Substitutions in an antibody Fv against an archaeal DUF4258 protein

The target is a DUF4258 domain-containing protein from an uncultured archaeon: MKIIFTNHAKVKFKILERHGFKITEDHIKETVENPASKTHGRKDRLIMQRPFDDTHMLRVICEVESNDNVKVIMFYPARRDRYEN

The starting Fv, with heavy (HC) and light (LC) chains each numbered sequentially, is: VH: EVQLVESGPALVKPTQTLTLTCSFSGFSLSTSGVFVSWIRQPPGKALEWLALIDVSSDENYITYSSSLKTRLTISKDTSKSQVVLTMTNMDPVDTATYYCARTLLLSDAYRFIFDLWGRGTLVTVSS VL: QPVLTQPPSASGTPGQRVTISCSGSSSFDSGVEISWYQQVPGTAPKLLIYGNSERASGVPDRFSGSKSATSASLAISGLQSEDEADYYCAALDVSDSDVMVFGGGTKLTVL

Folding the sequences together gives this model.
Amino acid sequence: MKIIFTNHAKVKFKILERHGFKITEDHIKETVENPASKTHGRKDRLIMQRPFDDTHMLRVICEVESNDNVKVIMFYPARRDRYEN
Amino acid sequence: EVQLVESGPALVKPTQTLTLTCSFSGFSLSTSGVFVSWIRQPPGKALEWLALIDVSSDENYITYSSSLKTRLTISKDTSKSQVVLTMTNMDPVDTATYYCARTLLLSDAYRFIFDLWGRGTLVTVSS
Amino acid sequence: QPVLTQPPSASGTPGQRVTISCSGSSSFDSGVEISWYQQVPGTAPKLLIYGNSERASGVPDRFSGSKSATSASLAISGLQSEDEADYYCAALDVSDSDVMVFGGGTKLTVL
């Protein structure tokens, strides 16, 4: 399994860091490989979540490609209290 | 005072390219997470988000409506406090009021809100 | 076609409680956050609710928002004539890159 980032996703690390969220590629890989929650979204996309810090979950939206590569479409931090609702 | 003002032609012909300018003032550009969006509303119809661009940093973070992205280009000139939207191949169905709006990325979570809107500018597409 | 579906209209009389629903093409999960905008006829929209339930500055507490796994709701208690407006939900489309989506809007009539 190989994890692929779009150019849009790559720029997002910088914006999030500037906004106070130090999310790295390793955080994304851990969430994809060991999700605490895994659900299906639109367009056959998977939504994977894992605790990030005391108040946030990391959400990763991805597609599994025909060659079993995992393409990261989008990711963002979400509040942990919303995870439990 | 914080303001956004839309400007551009009131009338365009089918197939022409529309260029709209959003002039904003009173924004604190030292604050992270400040964007400008374009949203349109056909007469009597719903709001439709078009695009956003980061105006609070030198990064060119841009995203477009999925259905319209092949027709849209958004750019900025922060020295002039302006954001420009172009939309190619205009059609009568694109007749709408076009708004620009301040879009904030909130610090407690990853969420965008449109907290301040311009008055809008009506663009009619007709031969 | 919008991802978010709202009833096209709603009505109530002064003093009543009215709810306006917003549902997605797929179920909402805990990471989806809904905001609500009010548009009085002839004016630009105004932010009412963000983060599912947080009121924007200056919004009366008779406006409230909530979200479940299947829908989001805007509730207006103590309905007043000035509440007559169009109401839009909005969200980040979690199945796509940072694409913001509005619902189709609900015209609220105060009888």
């Amino acid at each position: 399994m190989k994890i692929i980032f779009t150019n849009h996703a790559k720029v997002k690390f910088k914006i999030l860091e500037r906004h106070g969220f130090k999310i790295t590629e390793d955080h994304i890989k851990e969430t994809v490989e060991n999700p605490a929650s895994k659900t299906h979204g639109r367009k056959d996309r998977l939504i994977m979540q894992r605790p990030f810090d005391d108040t946030h979950m990391l959400r990763v939206i991805c597609e599994v490609e025909s060659n079993d590569n995992v393409k990261v479409i989008m990711f963002y931090p979400a509040r942990r209290d919303r995870y439990e609702n | 005072e914080v303001q956004l003002v839309e400007s551009g032609p009131a009338l365009v012909k089918p197939t022409q390219t529309l260029t709209l300018t959003c002039s904003f003032s009173g924004f604190s550009l030292s604050t992270s997470g400040v964007f400008v969006s374009w949203i349109r509303q056909p007469p009597g119809k719903a709001l439709e988000w078009l695009a956003l661009i980061d105006v609070s940093s030198d990064e060119n973070y841009i995203t477009y409506s999925s259905s319209l992205k092949t027709r849209l280009t958004i750019s900025k000139d922060t020295s002039k406090s302006q954001v420009v939207l172009t939309m190619t191949n205009m059609d009568p169905v694109d007749t709408a009021t076009y708004y620009c709006a301040r879009t904030l990325l909130l610090s407690d979570a990853y969420r965008f809100i449109f907290d301040l809107w311009g008055r809008g500018t009506l663009v009619t597409v007709s031969s | 076609q919008p991802v978010l579906t709202q009833p096209p209209s709603a009505s109530g009389t002064p003093g009543q409680r009215v709810t306006i629903s917003c549902s997605g093409s797929s179920s909402f999960d805990s990471g989806v956050e809904i905001s609500w905008y009010q548009q009085v006829p002839g004016t630009a929209p105004k932010l009412l609710i963000y983060g599912n339930s947080e009121r924007a500055s200056g919004v009366p507490d008779r406006f409230s928002g909530s979200k479940s796994a299947t829908s989001a709701s805007l509730a207006i208690s103590g309905l007043q004539s000035e509440d007559e407006a169009d109401y839009y939900c909005a969200a980040l489309d979690v199945s796509d890159s940072d694409v913001m989506v509005f619902g189709g809007g609900t015209k609220l009539t105060v009888l």

Every structure and binding effect described here is predicted by computation, not measured.

HC Glu59 lies against target Lys14, the HC Leu106 backbone hydrogen-bonds to target His19, and LC Asp96 grazes target Lys43, Arg45 and Met74. HC Tyr110 nestles among target Lys12, Leu16, Tyr76 and Pro77. For predicted binding, is the variant with HC E59Y, L106Y and Y110Q plus LC D96M an upgrade or a downgrade?

Result: A large downgrade, so the starting design remains the incumbent. No reliable bound structure emerges, and no single substitution can be blamed.

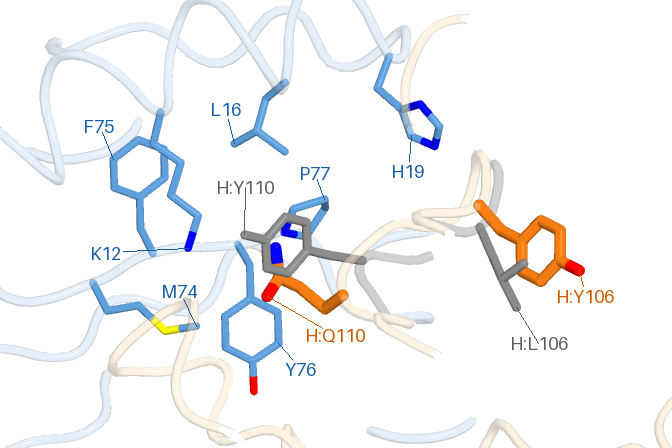
HC Y110Q and L106Y overlaid on the incumbent's pose near target Lys12, His19 and Tyr76, with old side chains gray, new ones orange and target residues blue. These views use one predicted model apiece and draw its polar contacts as dashes; the description keeps to bonds found in a majority of the models.

HC Ser57 rests on target Arg18, while HC Glu59, HC Leu106 and LC Asp96 sit as above. How would you characterise the effect of HC S57D, E59K and L106R with LC D96W?

Result: Very unfavourable: predicted binding suffers, and the Fv's placement is uncertain. The added lysine and arginine may be repelled by this basic surface.

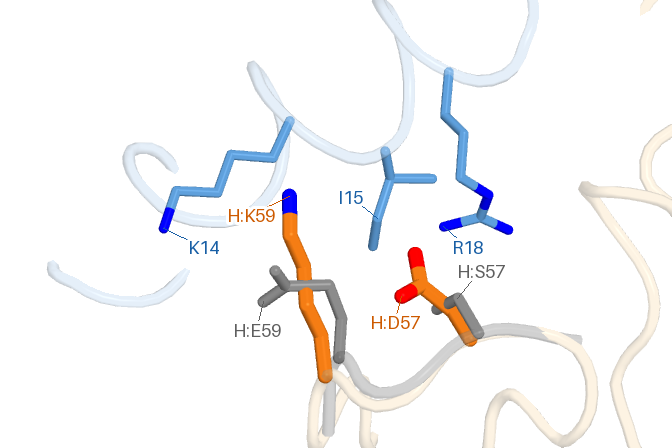
HC E59K and S57D overlaid on the incumbent's pose beside target Lys14, Ile15 and Arg18.

HC Tyr110, in CDR-H3, supplements its packing with hydrogen bonds to target Lys12 and the Pro77 backbone. HC Arg111 sits near the similarly charged target Arg82. Would a variant with HC Y110L and R111T lose grip?

Result: Yes, its predicted grip loosens greatly, leaving no trustworthy pose. Removing a repulsion should help, so the lost aromatic ring is the likelier cause.

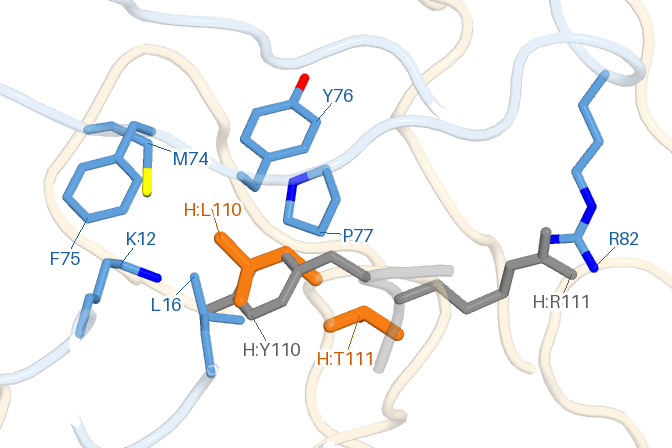
HC Y110L and R111T with target Lys12, Leu16, Tyr76 and Arg82.

HC Asp54 forms a salt bridge with target Arg18, as LC Asp98 does with target Lys12. After HC D54Q and LC D98E, how well does the Fv bind?

Result: Less well than before, by prediction. The new contacts are unresolved, but glutamine gives up a charge and the longer glutamate may misplace one.

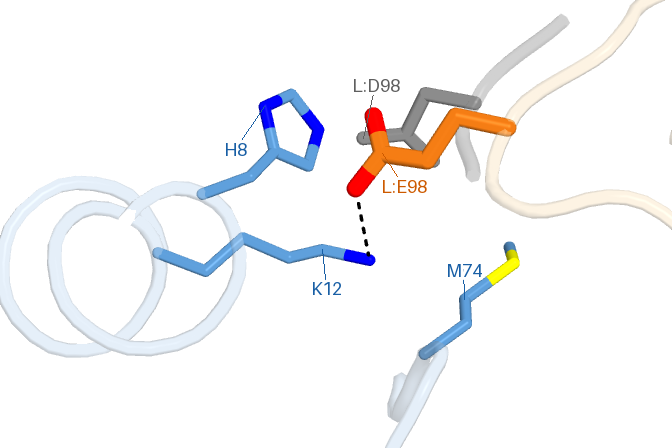
LC D98E beside target His8, Lys12 and Met74.

HC Ser57, in CDR-H2, meets target Arg18, and the HC Tyr110 ring covers target Leu16 and Pro77. What do HC S57Y and Y110Q do to the strength of the complex?

Result: They are predicted to weaken it, with no dependable geometry. Flexible, polar glutamine is probably a poor stand-in for a broad ring.

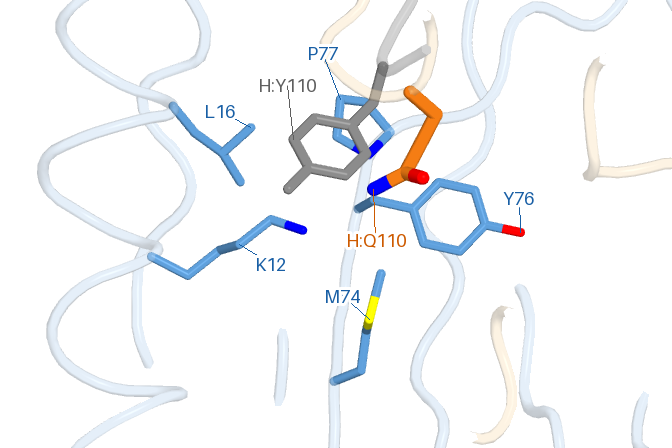
HC Y110Q among target Lys12, Leu16, Tyr76 and Pro77.

LC Asp29, in CDR-L1, pairs with target Arg59, and LC Asp98, in CDR-L3, with target Lys12. Is the variant with LC D29I and D98T an upgrade or a downgrade?

Result: A steep downgrade in predicted binding. The pose is unsettled, but neither neutral replacement can keep a salt bridge, which plausibly explains the loss.

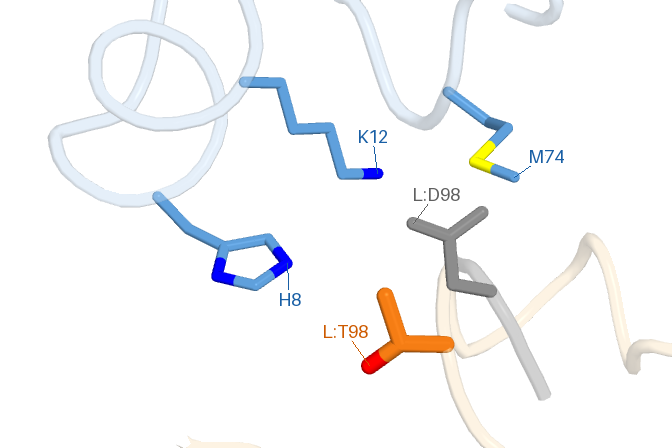
LC D98T near target His8, Lys12 and Met74.

LC Val94 leans on target Tyr76, and LC Ser95 hydrogen-bonds to target Arg42 and Arg45. HC Ser57 and Tyr110 have their original contacts. What is the effect of HC S57Q and Y110Q with LC V94F and S95D?

Result: Unfavourable: computed binding suffers, and no clear pose is found. Losing the HC Tyr110 ring is again a suspect, though the other substitutions may contribute.

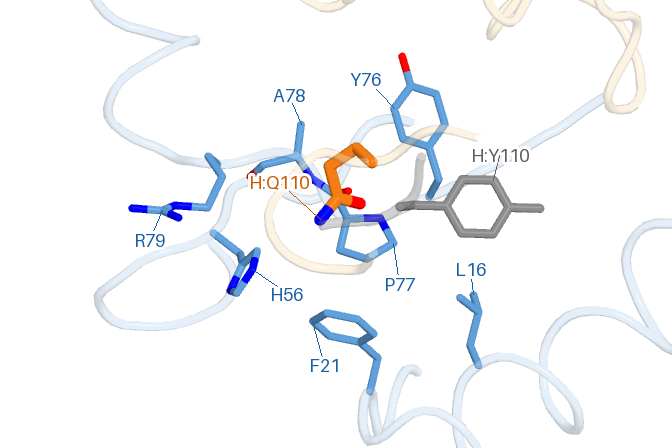
HC Y110Q overlaid on the incumbent's pose near target Leu16, Phe21, Tyr76 and Pro77.

HC Tyr61 hydrogen-bonds to target His8 and lies along the helix at target Val11 and Ile15, while LC Val94 contacts target Tyr76. Would HC Y61Q with LC V94L cost the Fv grip?

Result: Yes, its modelled grip loosens. With the geometry uncertain, either poorer coverage of the helix or crowding by leucine could be responsible.

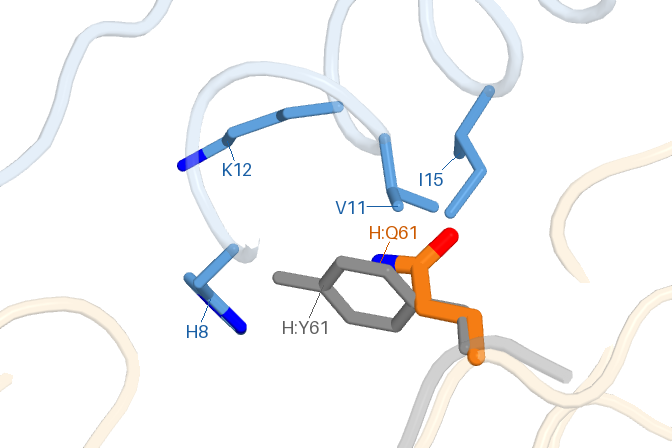
HC Y61Q overlaid on the incumbent's pose against target His8, Val11, Lys12 and Ile15.

HC Ser56 hydrogen-bonds to target Arg18, which HC Ser57 also touches. HC Tyr110 covers target Leu16, and LC Ser95 engages target Arg42 and Arg45. After HC S56N, S57A and Y110L with LC S95P, how well does the Fv bind?

Result: Far less well, the prediction says, and in no definite orientation. Besides the missing ring, proline may distort CDR-L3.

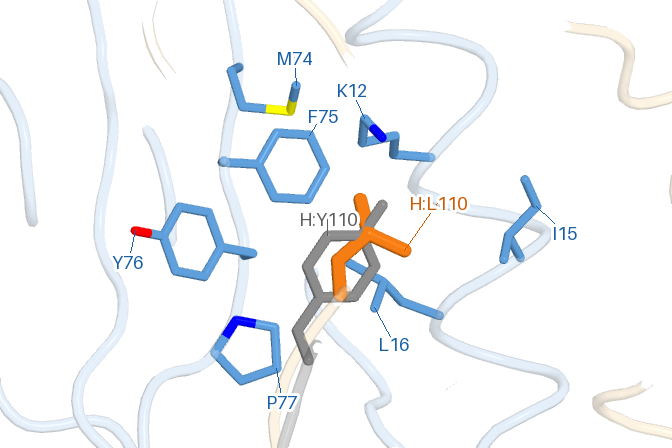
HC Y110L surrounded by target Lys12, Leu16, Tyr76 and Pro77.

LC Ser30 rests against target Tyr83, while LC Asp96 only just reaches target Lys43, Arg45 and Met74. What do LC S30G and D96E do to the strength of the complex?

Result: They greatly strengthen it in the prediction, and this variant becomes the incumbent. LC Glu96 forms salt bridges with target Arg42, Lys43 and Arg45. LC Gly30 merely skims target Arg79, Arg82 and Tyr83, and LC Ser97 leaves target His8. Glutamate's extra methylene probably carries the charge within reach of the basic cluster, although neither substitution is tested alone.

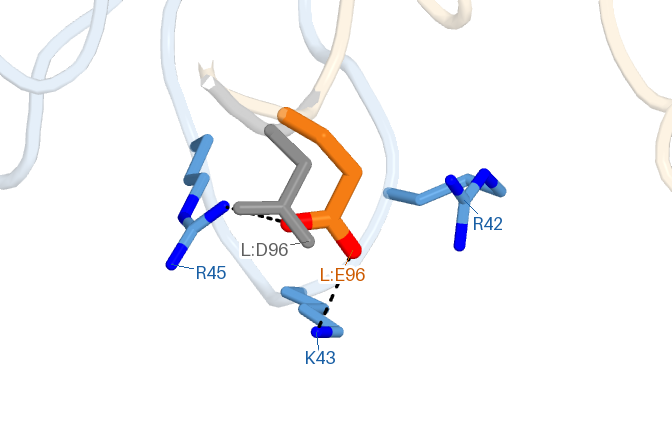
LC D96E with target Arg42, Lys43 and Arg45.

HC Leu105 holds target His19 through packing and a backbone hydrogen bond. HC Tyr110 still hydrogen-bonds to target Lys12 and now also touches target Met74. Is the variant with HC L105Y and Y110F an upgrade or a downgrade?

Result: A major predicted downgrade, without a credible pose. Tyrosine may be too bulky beside target His19, but its effect cannot be separated from that of HC Y110F.

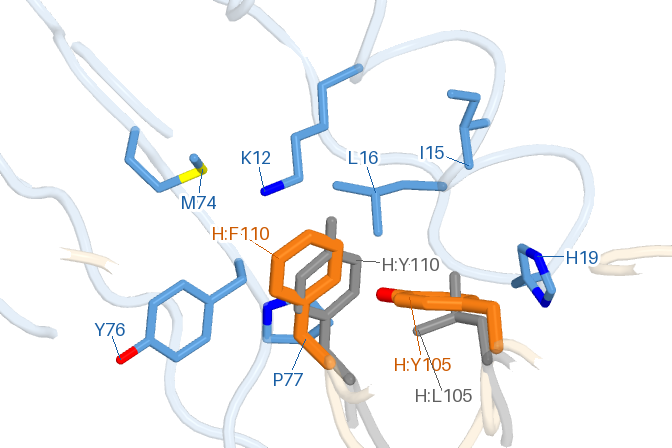
HC Y110F and L105Y near target Lys12, Leu16, His19 and Tyr76.

HC Gly33, in CDR-H1, brushes target His19, and HC Tyr110 spans target Lys12, Leu16, Met74, Tyr76 and Pro77. How would you characterise the effect of HC G33N and Y110M?

Result: Strongly unfavourable for predicted binding. HC Asn33 hydrogen-bonds to target Arg18 and His19, but HC Ser32 loses its hold on both. HC Met110 retains only target Leu16 and Pro77. The asparagine seems simply to displace its neighbour, while methionine underfills the ring's site.

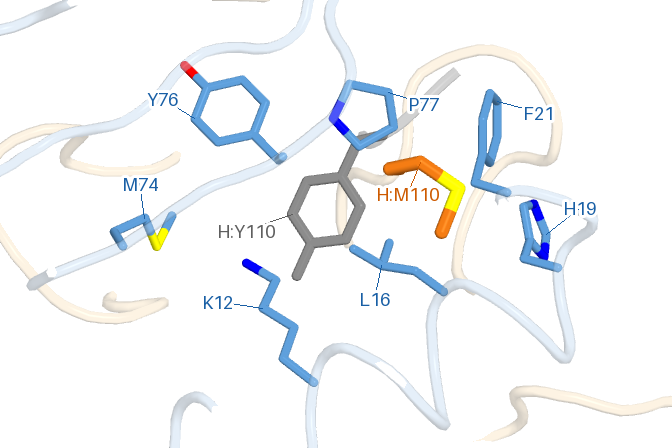
HC Y110M among target Lys12, Leu16, Tyr76 and Pro77.

The HC Ser56 backbone hydrogen-bonds to target Arg18, and HC Leu105 lies against target His19. Would a variant with HC S56G and L105R lose grip?

Result: Yes, its expected grip loosens sharply, and its position cannot be pinned down. Arginine probably suits this helix poorly, bringing positive charge where leucine offers a nonpolar surface.

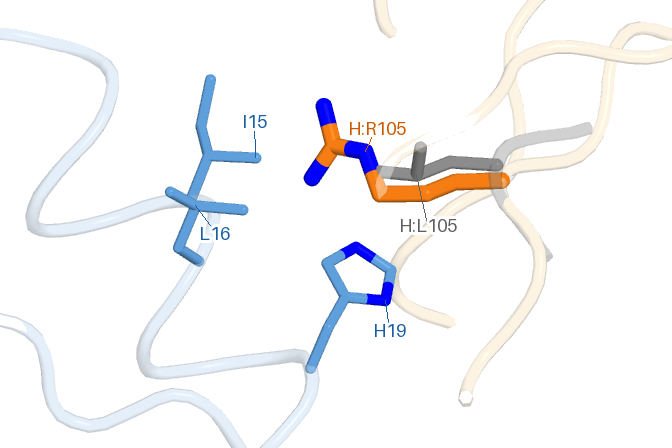
HC L105R beside target Ile15, Leu16 and His19.

HC Gly33 has only glancing contact with target His19, while LC Asp98 pairs with target Lys12 and touches target Met74. After HC G33I and LC D98N, how well does the Fv bind?

Result: Much less well, as computed, with no reliable structure to inspect. Asparagine keeps aspartate's shape without its charge, so the lost salt bridge may matter; isoleucine may also crowd CDR-H1.

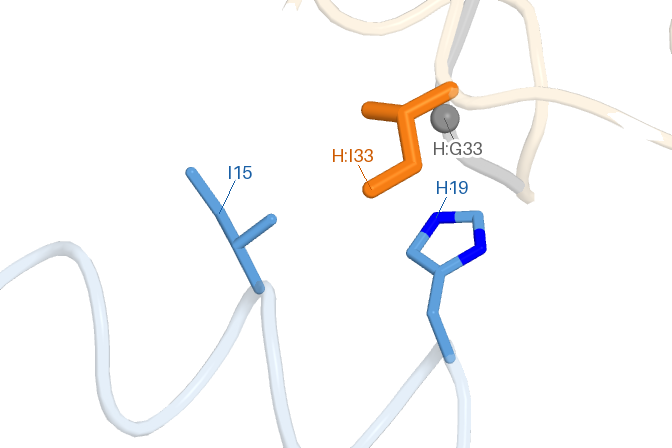
HC G33I near target Ile15 and His19.

HC Glu59 and Asp108 form salt bridges with target Lys14 and Arg79, respectively. HC Tyr110 hydrogen-bonds to target Lys12, and LC Ser95 to the backbone of target Arg42. What do HC E59I, D108G and Y110F with LC S95F do to the strength of the complex?

Result: They strengthen the modelled complex, and all pass into the new incumbent. HC Ile59 lies against target Lys14, Ile15 and Arg18, and HC Gly108 preserves a backbone hydrogen bond to target His56. HC Phe110 keeps most of the ring packing. LC Phe95 covers target Gly41, Arg42 and Ile47, retaining its backbone bond to target Arg45. Elsewhere, hydrogen bonds to target His8 and His19 change partners.

Added nonpolar contact may outweigh the lost polar bonds, though no substitution is isolated. The HC Tyr110 hydroxyl appears dispensable here, which points to HC L105Y in the earlier loss involving HC Y110F.

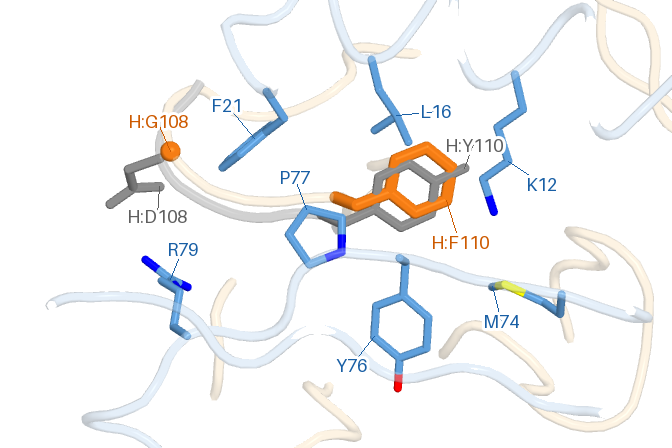
HC Y110F and D108G with target Lys12, Leu16, Tyr76 and Arg79.

LC Val32 grazes target Tyr76, against which LC Val94 packs. Is the variant with LC V32I and V94T an upgrade or a downgrade?

Result: A large downgrade in predicted binding. LC Thr94 keeps its packing and adds a hydrogen bond to target Tyr76, but LC Ile32 makes no lasting contact. HC Phe110 parts from target Tyr76, HC Ala109 from target Arg79 and HC Ile62 from target His8. Gains elsewhere, including LC Pro2 and Ser27 against target Arg42, do not compensate. These small changes may shift how CDR-H3 is seated.

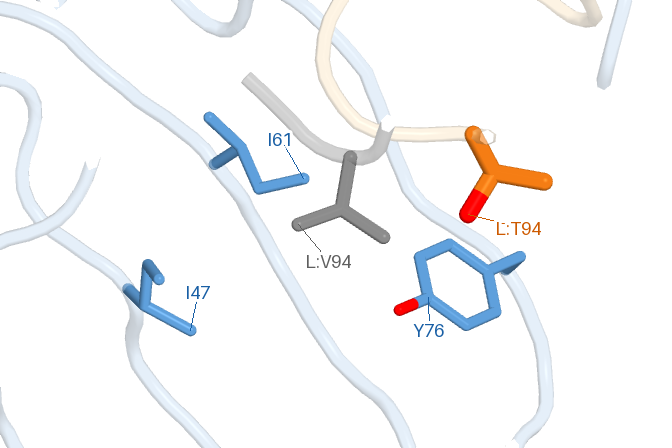
LC V94T beside target Ile47, Ile61 and Tyr76.

HC Ser56 hydrogen-bonds through its backbone to target Arg18, and HC Arg111 now has no consistent target contact. What is the effect of HC S56T and R111Y?

Result: Favourable: predicted binding improves, making this variant the incumbent. HC Thr56 only skims target Arg18 and HC Tyr111 finds no steady partner, so their own contacts do not explain the gain. However, target Arg18 acquires a salt bridge with HC Asp54 and hydrogen bonds with HC Ser32 and Ser57, while LC Asp98 loses packing against target His8. The benefit may come from rearranged loops or reduced positive charge.

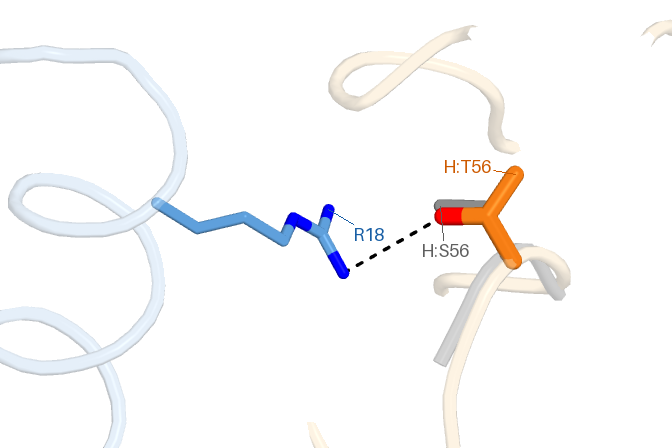
HC S56T next to target Arg18.

The best design overall, predicted to bind far better than the start, carries HC S56T, E59I, D108G, Y110F and R111Y with LC S30G, S95F and D96E: VH: EVQLVESGPALVKPTQTLTLTCSFSGFSLSTSGVFVSWIRQPPGKALEWLALIDVTSDINYITYSSSLKTRLTISKDTSKSQVVLTMTNMDPVDTATYYCARTLLLSGAFYFIFDLWGRGTLVTVSS VL: QPVLTQPPSASGTPGQRVTISCSGSSSFDGGVEISWYQQVPGTAPKLLIYGNSERASGVPDRFSGSKSATSASLAISGLQSEDEADYYCAALDVFESDVMVFGGGTKLTVL

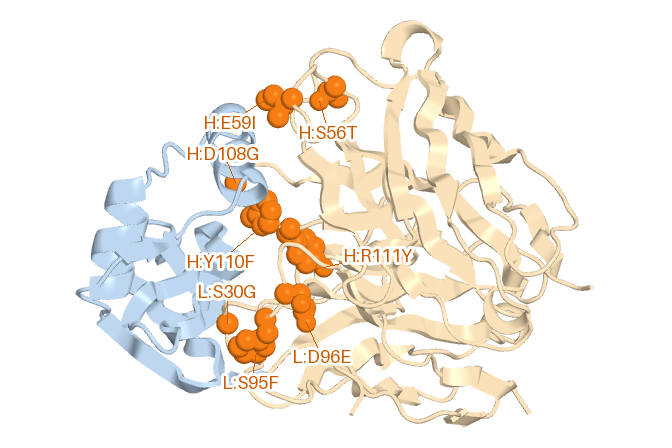
The final complex, with the target pale blue, the binder pale orange and side chains that differ from the start as orange spheres.

Against this target, the predictions favour acidic side chains that reach its basic residues. These are LC Glu96 for the target's Arg42, Lys43 and Arg45, LC Asp93 for its Arg42, LC Asp98 for its Lys12, LC Asp29 for its Arg59, LC Glu33 for its Arg79 and Arg82, and HC Asp54 for its Arg18. Length seems to matter, with glutamate favoured at LC 96 and aspartate at LC 98.

They also favour nonpolar packing: an aromatic ring at HC 110 over target Leu16, Tyr76 and Pro77; HC Ile59, Tyr61 and Leu105 along the target helix; and LC Val94 and Phe95 against its strands. The salt bridges at HC 59 and 108 appear expendable alongside such packing.

Since substitutions are only tested in groups, the cautions are inferences. The predictions argue against removing the ring at HC 110 or 61, replacing LC Asp98 or Val94, enlarging HC Gly33 or Leu105, and adding positive charge opposite this already basic surface.